Interviewer: What is the target, and what should a reader know before we look at single residues?

Designer: It is a bacterial nucleotide kinase, or possibly one domain of it, from a family of enzymes that move phosphate groups onto nucleotides. The binder is a minibinder of 67 residues. Every verdict on binding here rests on a computed score for the interface, and the structures are predicted too; nothing is measured.

Interviewer: Here are the two starting chains.
The target: MKNLVVIGGPKGVGKSAVCRELLSRIDKAVWLDGDWCWLMHPWQVTNETQAMVERNIIVLLRNYLACSAYETIIFDWVLHSELIVRTILSGLQDLECRLTRVSLVCTPEELRARLIADARPPSALDEGVLRLPLYQALDAPCLDTTGLTVSQVVDRVQEMIRTGSKHS
The starting binder: SEALREMIAILREAIENPSPDAKEIFLAVARQYEDTPFEDTPENRALMKEVLQLLAEVLSMVDYRSQ

Interviewer: What does the site on the target look like?

Designer: It is mixed. One part is greasy and aromatic, with Trp38, Trp43, Val45, Trp77 and Ile84. Another is a helical stretch that carries acids, Asp126 and Glu127, then Leu130, Arg131, Pro133, Leu134 and Ala137. His80 and Ser81 lie on a loop. The binder addresses all this with its second and third helices and the loop that ends its chain.

Interviewer: Start near the end of the binder's third helix: valine 62 to phenylalanine.

Designer: Predicted affinity is higher, so this mutant becomes the running best. Val62 has no steady contact with the target, while Phe62 just grazes the target's Arg131. The binder's Phe26, on helix 2, also gains packing against Arg131. A flat aromatic ring can sit well against an arginine, which may be part of the gain, though the new touch is light.

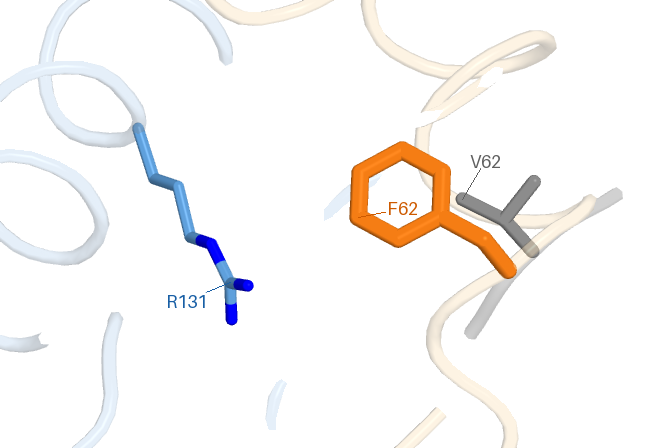
Close-up of valine 62 to phenylalanine beside the target's Arg131, with the old side chain in gray, the new one in orange and the target in blue. These views use one predicted model apiece and draw its polar contacts as dashes; the text follows the consensus of the predictions, so the two can differ.

Interviewer: Now the binder's last residue, glutamine 67 to asparagine.

Designer: This replacement is predicted to strengthen binding, and it is carried forward. The contacts don't say why: neither Gln67 nor Asn67 holds a steady contact with the target in these models.

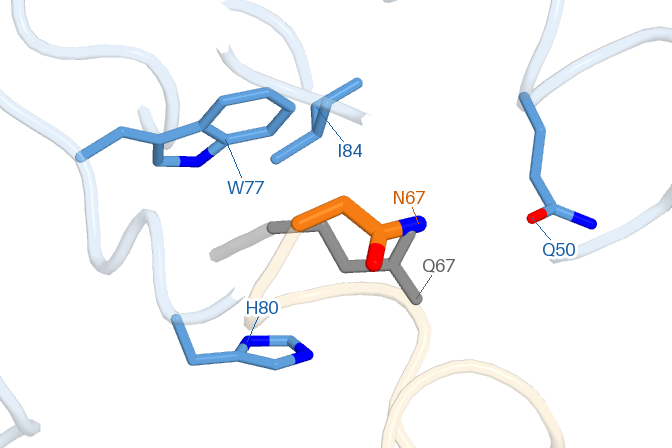
Close-up of glutamine 67 to asparagine, with the target's Gln50, Trp77, His80 and Ile84.

Interviewer: Next, a pair: leucine 27 to asparagine on helix 2, and arginine 65 to aspartate in the end loop.

Designer: The double mutant is predicted to bind more weakly, and the running best stays. Leu27 packs against the target's Glu127; Asn27 rests on Leu130 instead. Arg65 packs on the target's Trp43, and Asp65 hardly reaches it, although the binder's Tyr64 picks up packing there. The shorter aspartate probably covers less of the tryptophan, but the two replacements come together, so neither can be blamed alone.

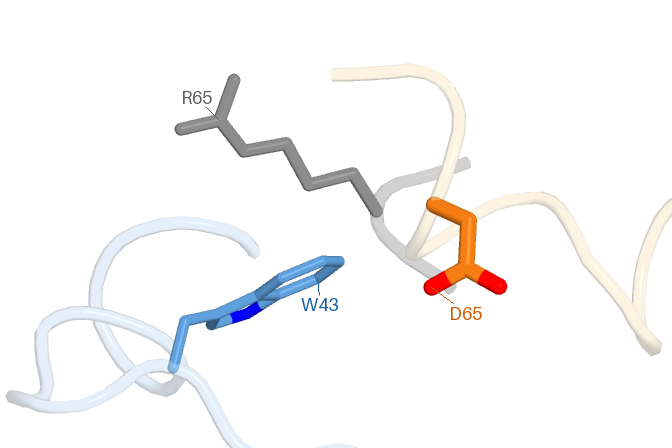
Close-up of arginine 65 to aspartate near the target's Trp43, with the old binder laid onto the new pose.

Interviewer: What about glutamine 53 to asparagine, on helix 3?

Designer: The modelled interaction gets weaker, so this one is dropped. Both side chains only brush the target's Ala137. Elsewhere, the binder's Leu55 loses its packing on Leu134, while Tyr64 gains packing on Trp43 and Asn67 gains a hydrogen bond to Asp35. With gains and losses side by side, the contacts give no clear reason.

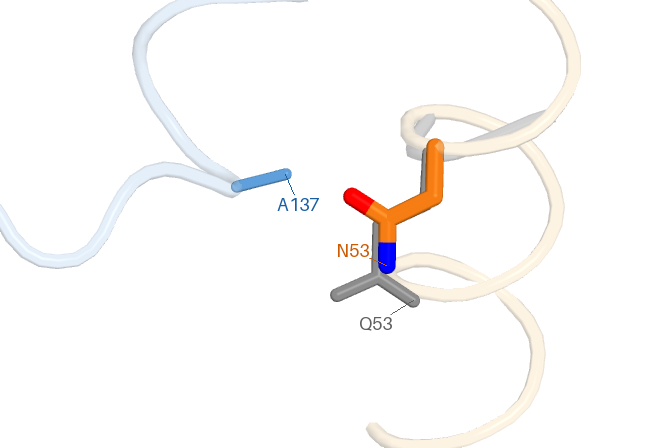
Close-up of glutamine 53 to asparagine, with the target's Ala137.

Interviewer: Another pair, then: lysine 23 to valine on helix 2, with leucine 52 to methionine on helix 3.

Designer: Predicted affinity is far lower, and the running best is unchanged. Lys23 forms a salt bridge with the target's Glu127, and Leu52 packs on Pro133 and Ala137. In the mutant, neither new side chain is placed confidently enough to read its contacts. Valine has no charge to offer Glu127, which likely hurts, but this pair can't show how much each replacement costs.

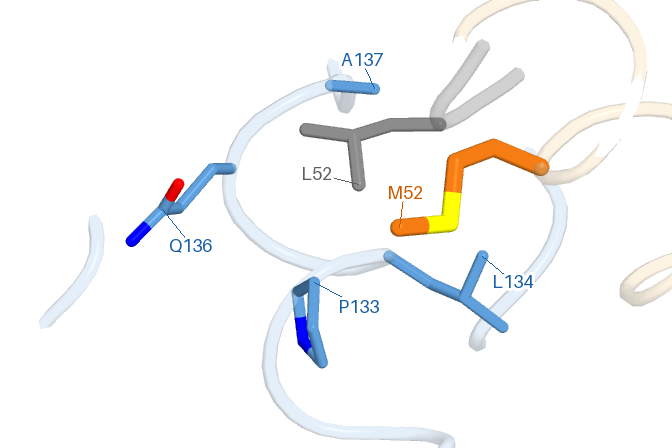
Close-up of leucine 52 to methionine, with the target's Pro133, Leu134, Gln136 and Ala137.

Interviewer: And lysine 23 to methionine, by itself?

Designer: It is predicted to weaken binding greatly, so Lys23 stays. The salt bridge to the target's Glu127 disappears, and Met23 makes only a faint touch on that acid. Here the position stands alone, and the likely reason is charge: methionine is long but neutral, so it cannot pair with a glutamate.

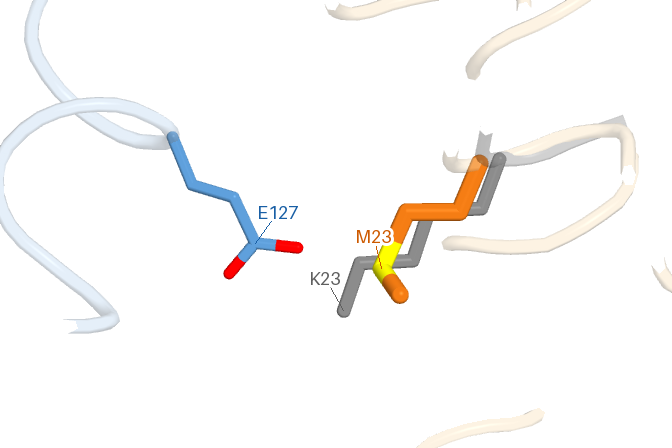
Close-up of lysine 23 to methionine at the target's Glu127.

Interviewer: One turn further along helix 2, phenylalanine 26 to leucine.

Designer: This mutant is predicted to bind much more weakly, and it is not kept. Phe26 packs on the target's Arg131 and Leu134. Leu26 has no reliable placement in the model, so its own contacts can't be described. Leucine is still greasy, but it is smaller and lacks the aromatic ring, which suggests that this spot needs more than a hydrophobic side chain.

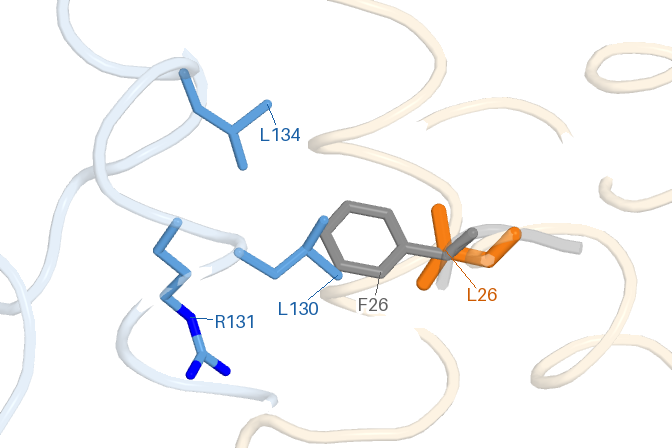
Close-up of phenylalanine 26 to leucine, with the target's Leu130, Arg131 and Leu134.

Interviewer: Still on helix 2, glutamate 34 to histidine.

Designer: The modelled interaction gets weaker, and Glu34 remains in the running best. Glu34 packs on the target's Pro133, whereas His34 shifts to Leu130. One packing contact is traded for another, so the contact list alone doesn't account for the drop.

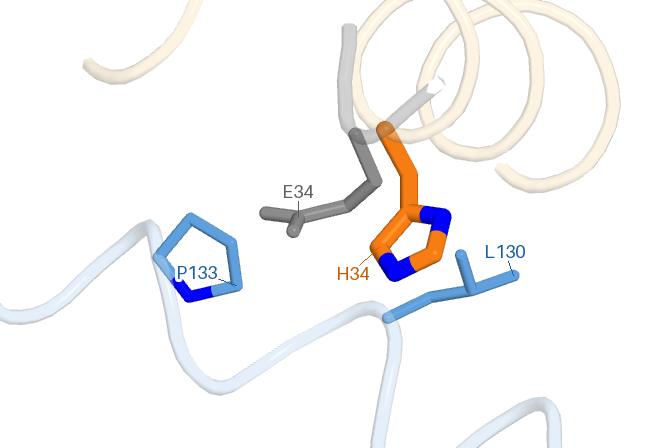
Close-up of glutamate 34 to histidine, with the target's Leu130 and Pro133.

Interviewer: Two replacements in the end loop: tyrosine 64 to glutamate and serine 66 to glycine.

Designer: Predicted affinity falls a long way, and both are left behind. Tyr64 and Glu64 each pack on the target's Gln50, but Ser66 packs on Val78 and Gly66 scarcely meets it. The binder's Phe26 also loses its packing on Arg131. Glutamate brings a charge and no ring into a largely aromatic neighborhood, a plausible cost, though the pair doesn't separate it from the loss of the serine side chain.

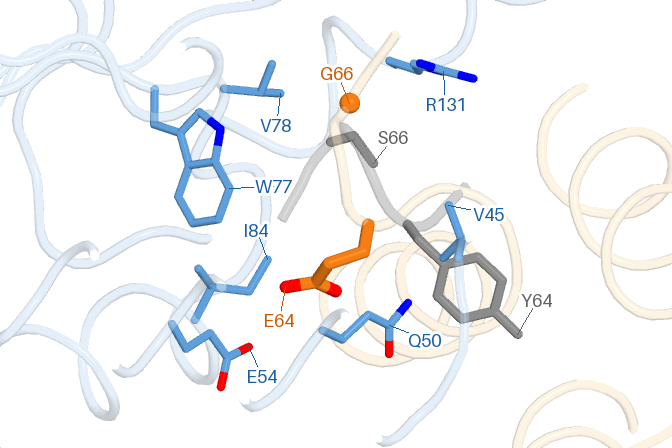
Close-up of tyrosine 64 to glutamate and serine 66 to glycine, with the target's Val45, Gln50, Glu54, Trp77, Val78, Ile84 and Arg131.

Interviewer: In the middle of helix 3, alanine 56 to glutamine together with leucine 59 to aspartate.

Designer: This double mutant is predicted to bind far more weakly, so the running best holds. That happens despite new polar contacts. Ala56 packs on the target's His80, Ser81 and Leu134, and its backbone hydrogen-bonds to His80. Gln56 uses its side chain to hydrogen-bond to the backbone of His80 and Leu134. Asp59 keeps Leu59's packing on His80 and Arg131, and adds a hydrogen bond to the first and a salt bridge to the second. Meanwhile, the binder's Leu52 loses Ala137 and Ser60 loses its hydrogen bond to His80. Perhaps the larger, polar side chains disturb their neighbors; the pair can't say which one matters more.

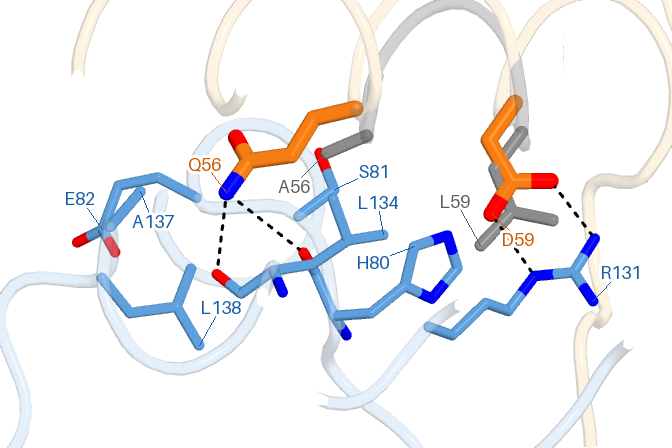
Close-up of alanine 56 to glutamine and leucine 59 to aspartate, with the target's His80, Ser81, Glu82, Arg131, Leu134, Ala137 and Leu138.

Interviewer: Then take position 56 alone: alanine 56 to leucine.

Designer: It is predicted to weaken binding severely, and Ala56 stays. Leu56 has no dependable pose, so the contacts Ala56 makes with the target's His80, Ser81 and Leu134 can't be traced in the mutant. Leucine is greasy like alanine but considerably larger, so lack of room is the likely problem.

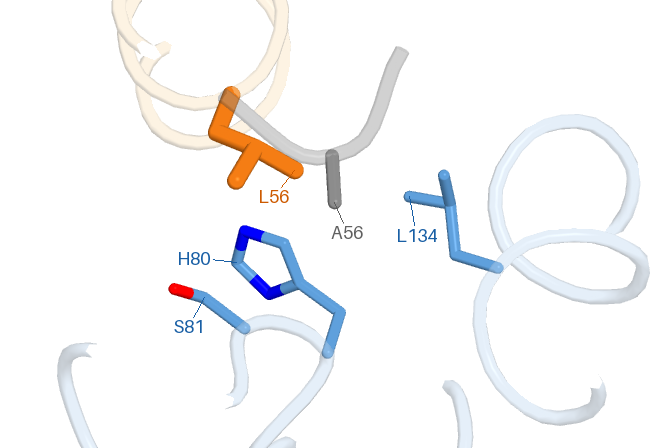
Close-up of alanine 56 to leucine, with the target's His80, Ser81 and Leu134.

Interviewer: Back to the end loop, with tyrosine 64 to tryptophan.

Designer: Binding is predicted to be weaker, though the fall is not among the large ones, and Tyr64 is retained. Trp64 actually packs on more of the target: Trp43 and Val45 as well as the Gln50 that Tyr64 already meets. The binder's Phe26, however, loses Leu134. Added contact at position 64 doesn't pay here, possibly because the bulkier ring costs packing elsewhere.

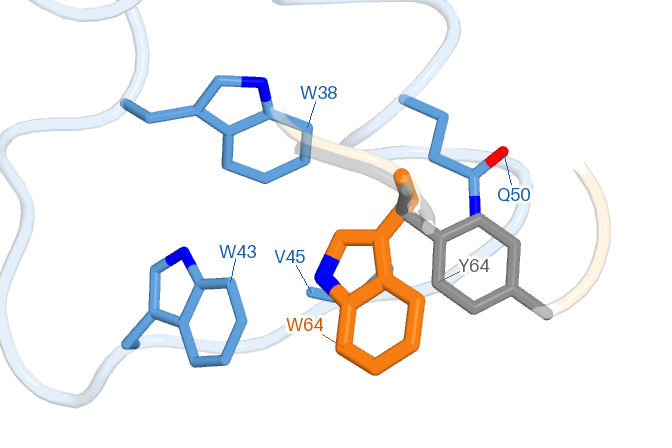
Close-up of tyrosine 64 to tryptophan, with the target's Trp38, Trp43, Val45 and Gln50.

Interviewer: On helix 3 again, leucine 52 to asparagine.

Designer: Predicted affinity is much lower, and the replacement is rejected. Leu52 packs on the target's Pro133 and Ala137, and Asn52 has no trustworthy position in the model. Asparagine is polar, and burying it against proline and alanine is probably unfavorable.

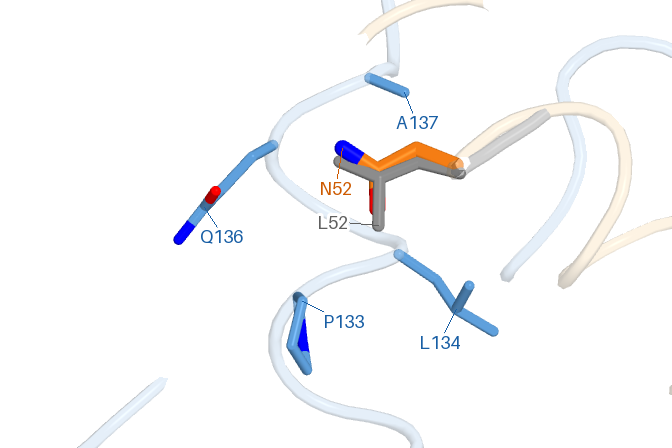
Close-up of leucine 52 to asparagine, laid onto the earlier design's pose, with the target's Pro133, Leu134, Gln136 and Ala137.

Interviewer: And leucine 52 to glutamine, which is longer?

Designer: This mutant, too, is predicted to bind far more weakly, so Leu52 survives. Its packing on the target's Pro133 and Ala137 has no readable replacement, because Gln52 isn't confidently placed. The extra length over asparagine doesn't rescue it, which fits polarity being the trouble.

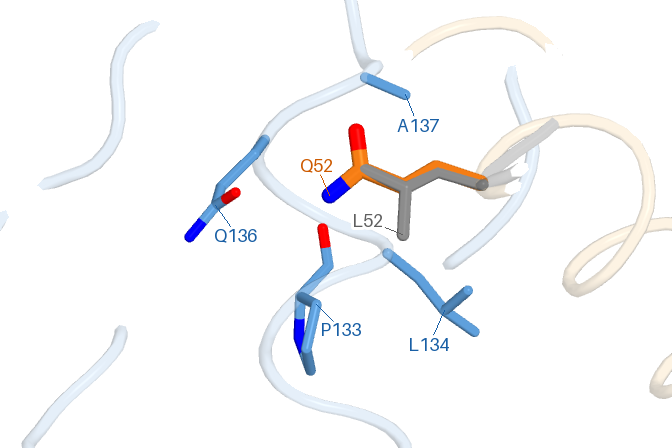
Close-up of leucine 52 to glutamine, laid onto the earlier design's pose, with the target's Pro133, Leu134, Gln136 and Ala137.

Interviewer: Now leucine 27 to isoleucine, paired with leucine 52 to phenylalanine.

Designer: The modelled interaction becomes far weaker, and neither is adopted. Leu27 packs on the target's Glu127 and Leu52 on Pro133 and Ala137; neither new side chain has a pose firm enough to interpret. Both are hydrophobic, so polarity isn't the issue. Phenylalanine's bulk at 52 is a possible cause, but the pair leaves that open.

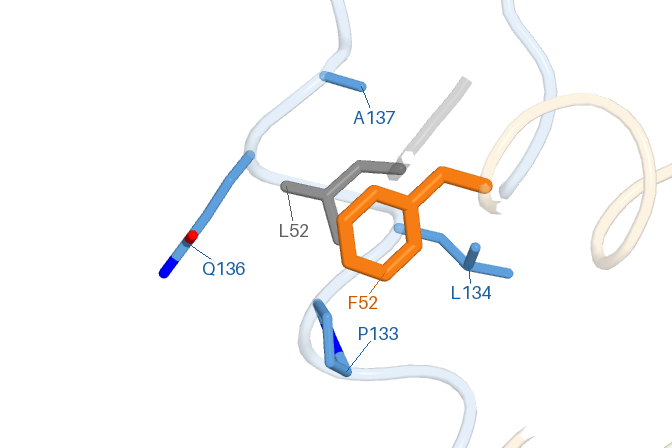
Close-up of leucine 52 to phenylalanine, with the target's Pro133, Leu134, Gln136 and Ala137.

Interviewer: Return to position 34 on helix 2: glutamate 34 to arginine.

Designer: It is predicted to bind more tightly, and this mutant becomes the running best. Glu34 packs on the target's Pro133. Arg34 instead forms a salt bridge with Asp126 and packs on Leu130. Swapping a negative charge for a positive one beside an acid is the likely benefit. Histidine at this position reaches Leu130 as well, but shows no salt bridge.

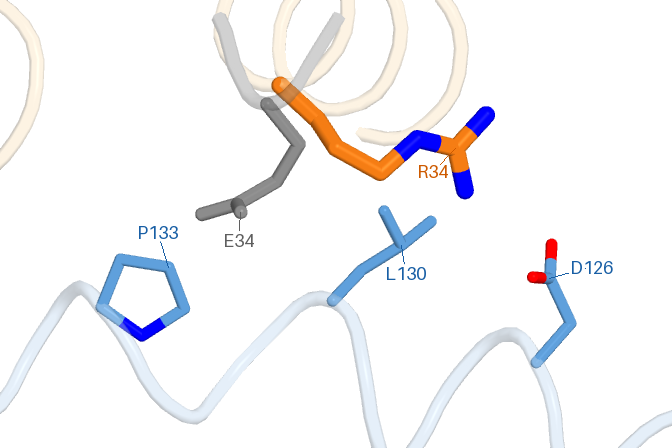
Close-up of glutamate 34 to arginine, with the target's Asp126, Leu130 and Pro133.

Interviewer: One turn earlier sits another arginine. What of arginine 31 to phenylalanine?

Designer: Predicted affinity drops sharply, and Arg31 is kept. It makes a salt bridge with the target's Asp126 and packs on Leu130. Phe31 can't be placed with confidence. Phenylalanine could suit the leucine but has no charge for the aspartate, and that is probably what costs it.

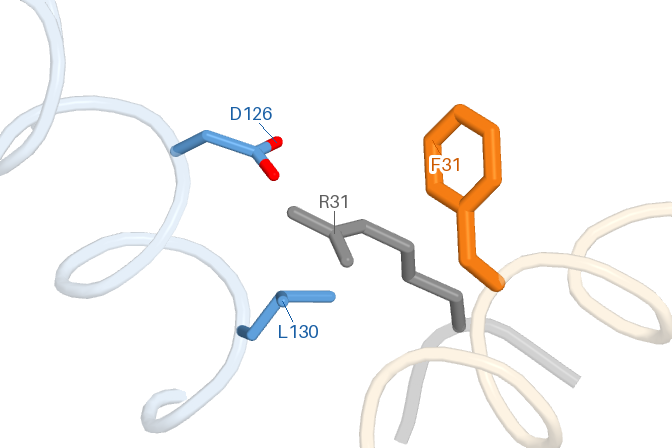
Close-up of arginine 31 to phenylalanine, laid onto the earlier design's pose, with the target's Asp126 and Leu130.

Interviewer: On helix 3, a neighboring pair: leucine 59 to tyrosine and serine 60 to histidine.

Designer: The pair is predicted to weaken binding heavily, and it is discarded. Tyr59 keeps the packing on the target's His80 and Arg131 and adds a hydrogen bond to Arg131. Ser60 gives up its hydrogen bond to His80, and His60 packs on Ile84 instead. The end loop suffers as well: Tyr64 loses Glu54, and the backbones of Ser66 and Asn67 lose their hydrogen bonds to Asp35. Two larger side chains may push the loop out of place, but their effects can't be separated.

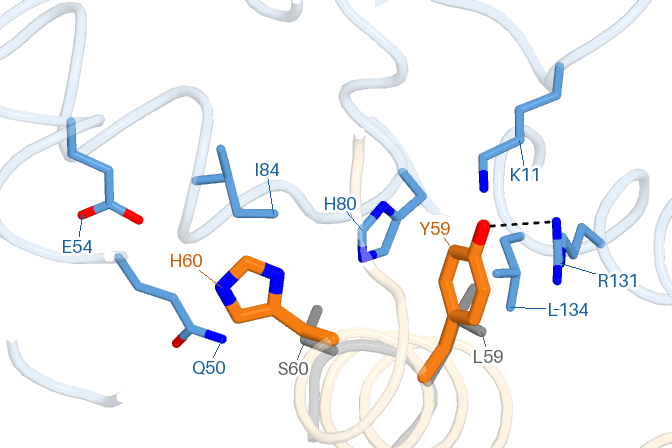
Close-up of leucine 59 to tyrosine and serine 60 to histidine, with the target's Lys11, Gln50, Glu54, His80, Ile84, Arg131 and Leu134.

Interviewer: Now alanine 56 to glycine, with methionine 61 to leucine, both on helix 3.

Designer: Predicted affinity is higher, and the double mutant is the new running best. Gly56 keeps the backbone hydrogen bond to the target's His80 but gives up Ala56's packing on His80, Ser81 and Leu134. Met61 has no steady contact, and Leu61 only skims Val45. The contacts therefore don't explain the gain, and it can't be assigned to either replacement. Glycine is at least consistent with the small space that leucine 56 suggests.

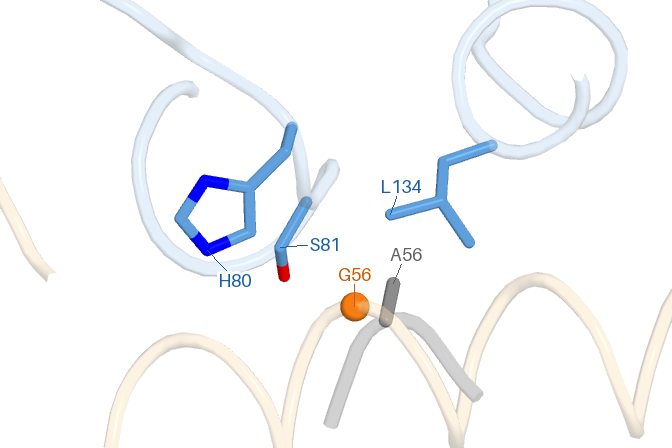
Close-up of alanine 56 to glycine, with the target's His80, Ser81 and Leu134.

Interviewer: Which design stands at the end?

Designer: That double mutant is the overall best, predicted to bind far more tightly than the starting design. Relative to the start, it carries Arg34, Gly56, Leu61, Phe62 and Asn67.
The best design: SEALREMIAILREAIENPSPDAKEIFLAVARQYRDTPFEDTPENRALMKEVLQLLGEVLSLFDYRSN

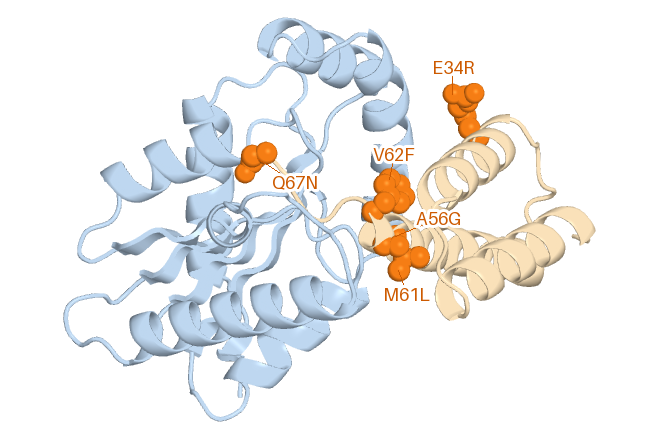
The whole final complex, with the target in pale blue, the binder in pale orange and the side chains that differ from the start shown as orange spheres.

Interviewer: So what does this target want from a binder?

Designer: On helix 2, the predictions favor positive charge facing the target's acids: Lys23 toward Glu127, and Arg31 and Arg34 toward Asp126. Neutral replacements at 23 and 31 are costly, and at 34 arginine is preferred to both glutamate and histidine. Between those charges, Phe26 should stay aromatic to cover Arg131 and Leu134.

On helix 3, position 52 wants leucine against Pro133 and Ala137. Asparagine and glutamine each fail alone in the predictions; methionine and phenylalanine fare badly too, but only in company with other changes. Position 56 wants something small. Leucine is strongly disfavored there, while the case for glycine over alanine is tied to the change at 61. Leu59 and Ser60 look worth keeping, though they are tested only within pairs.

In the end loop, Tyr64 is favored over the larger tryptophan, and the final model has it packing among Trp38, Gln50, Glu54, Trp77 and Ile84. Glutamate there looks poor, with the doubt that Ser66 changes alongside it. Arg65 lies against Trp38 and Trp43, and the backbones of Ser66 and Asn67 hydrogen-bond to Asp35.

The broader lesson is to avoid removing a charge that pairs with the target, putting polar groups against Pro133 and Ala137, or crowding position 56. Nor should contacts simply be counted: some mutants gain them and are still predicted to bind more weakly. Whether any of these designs binds in reality remains unknown.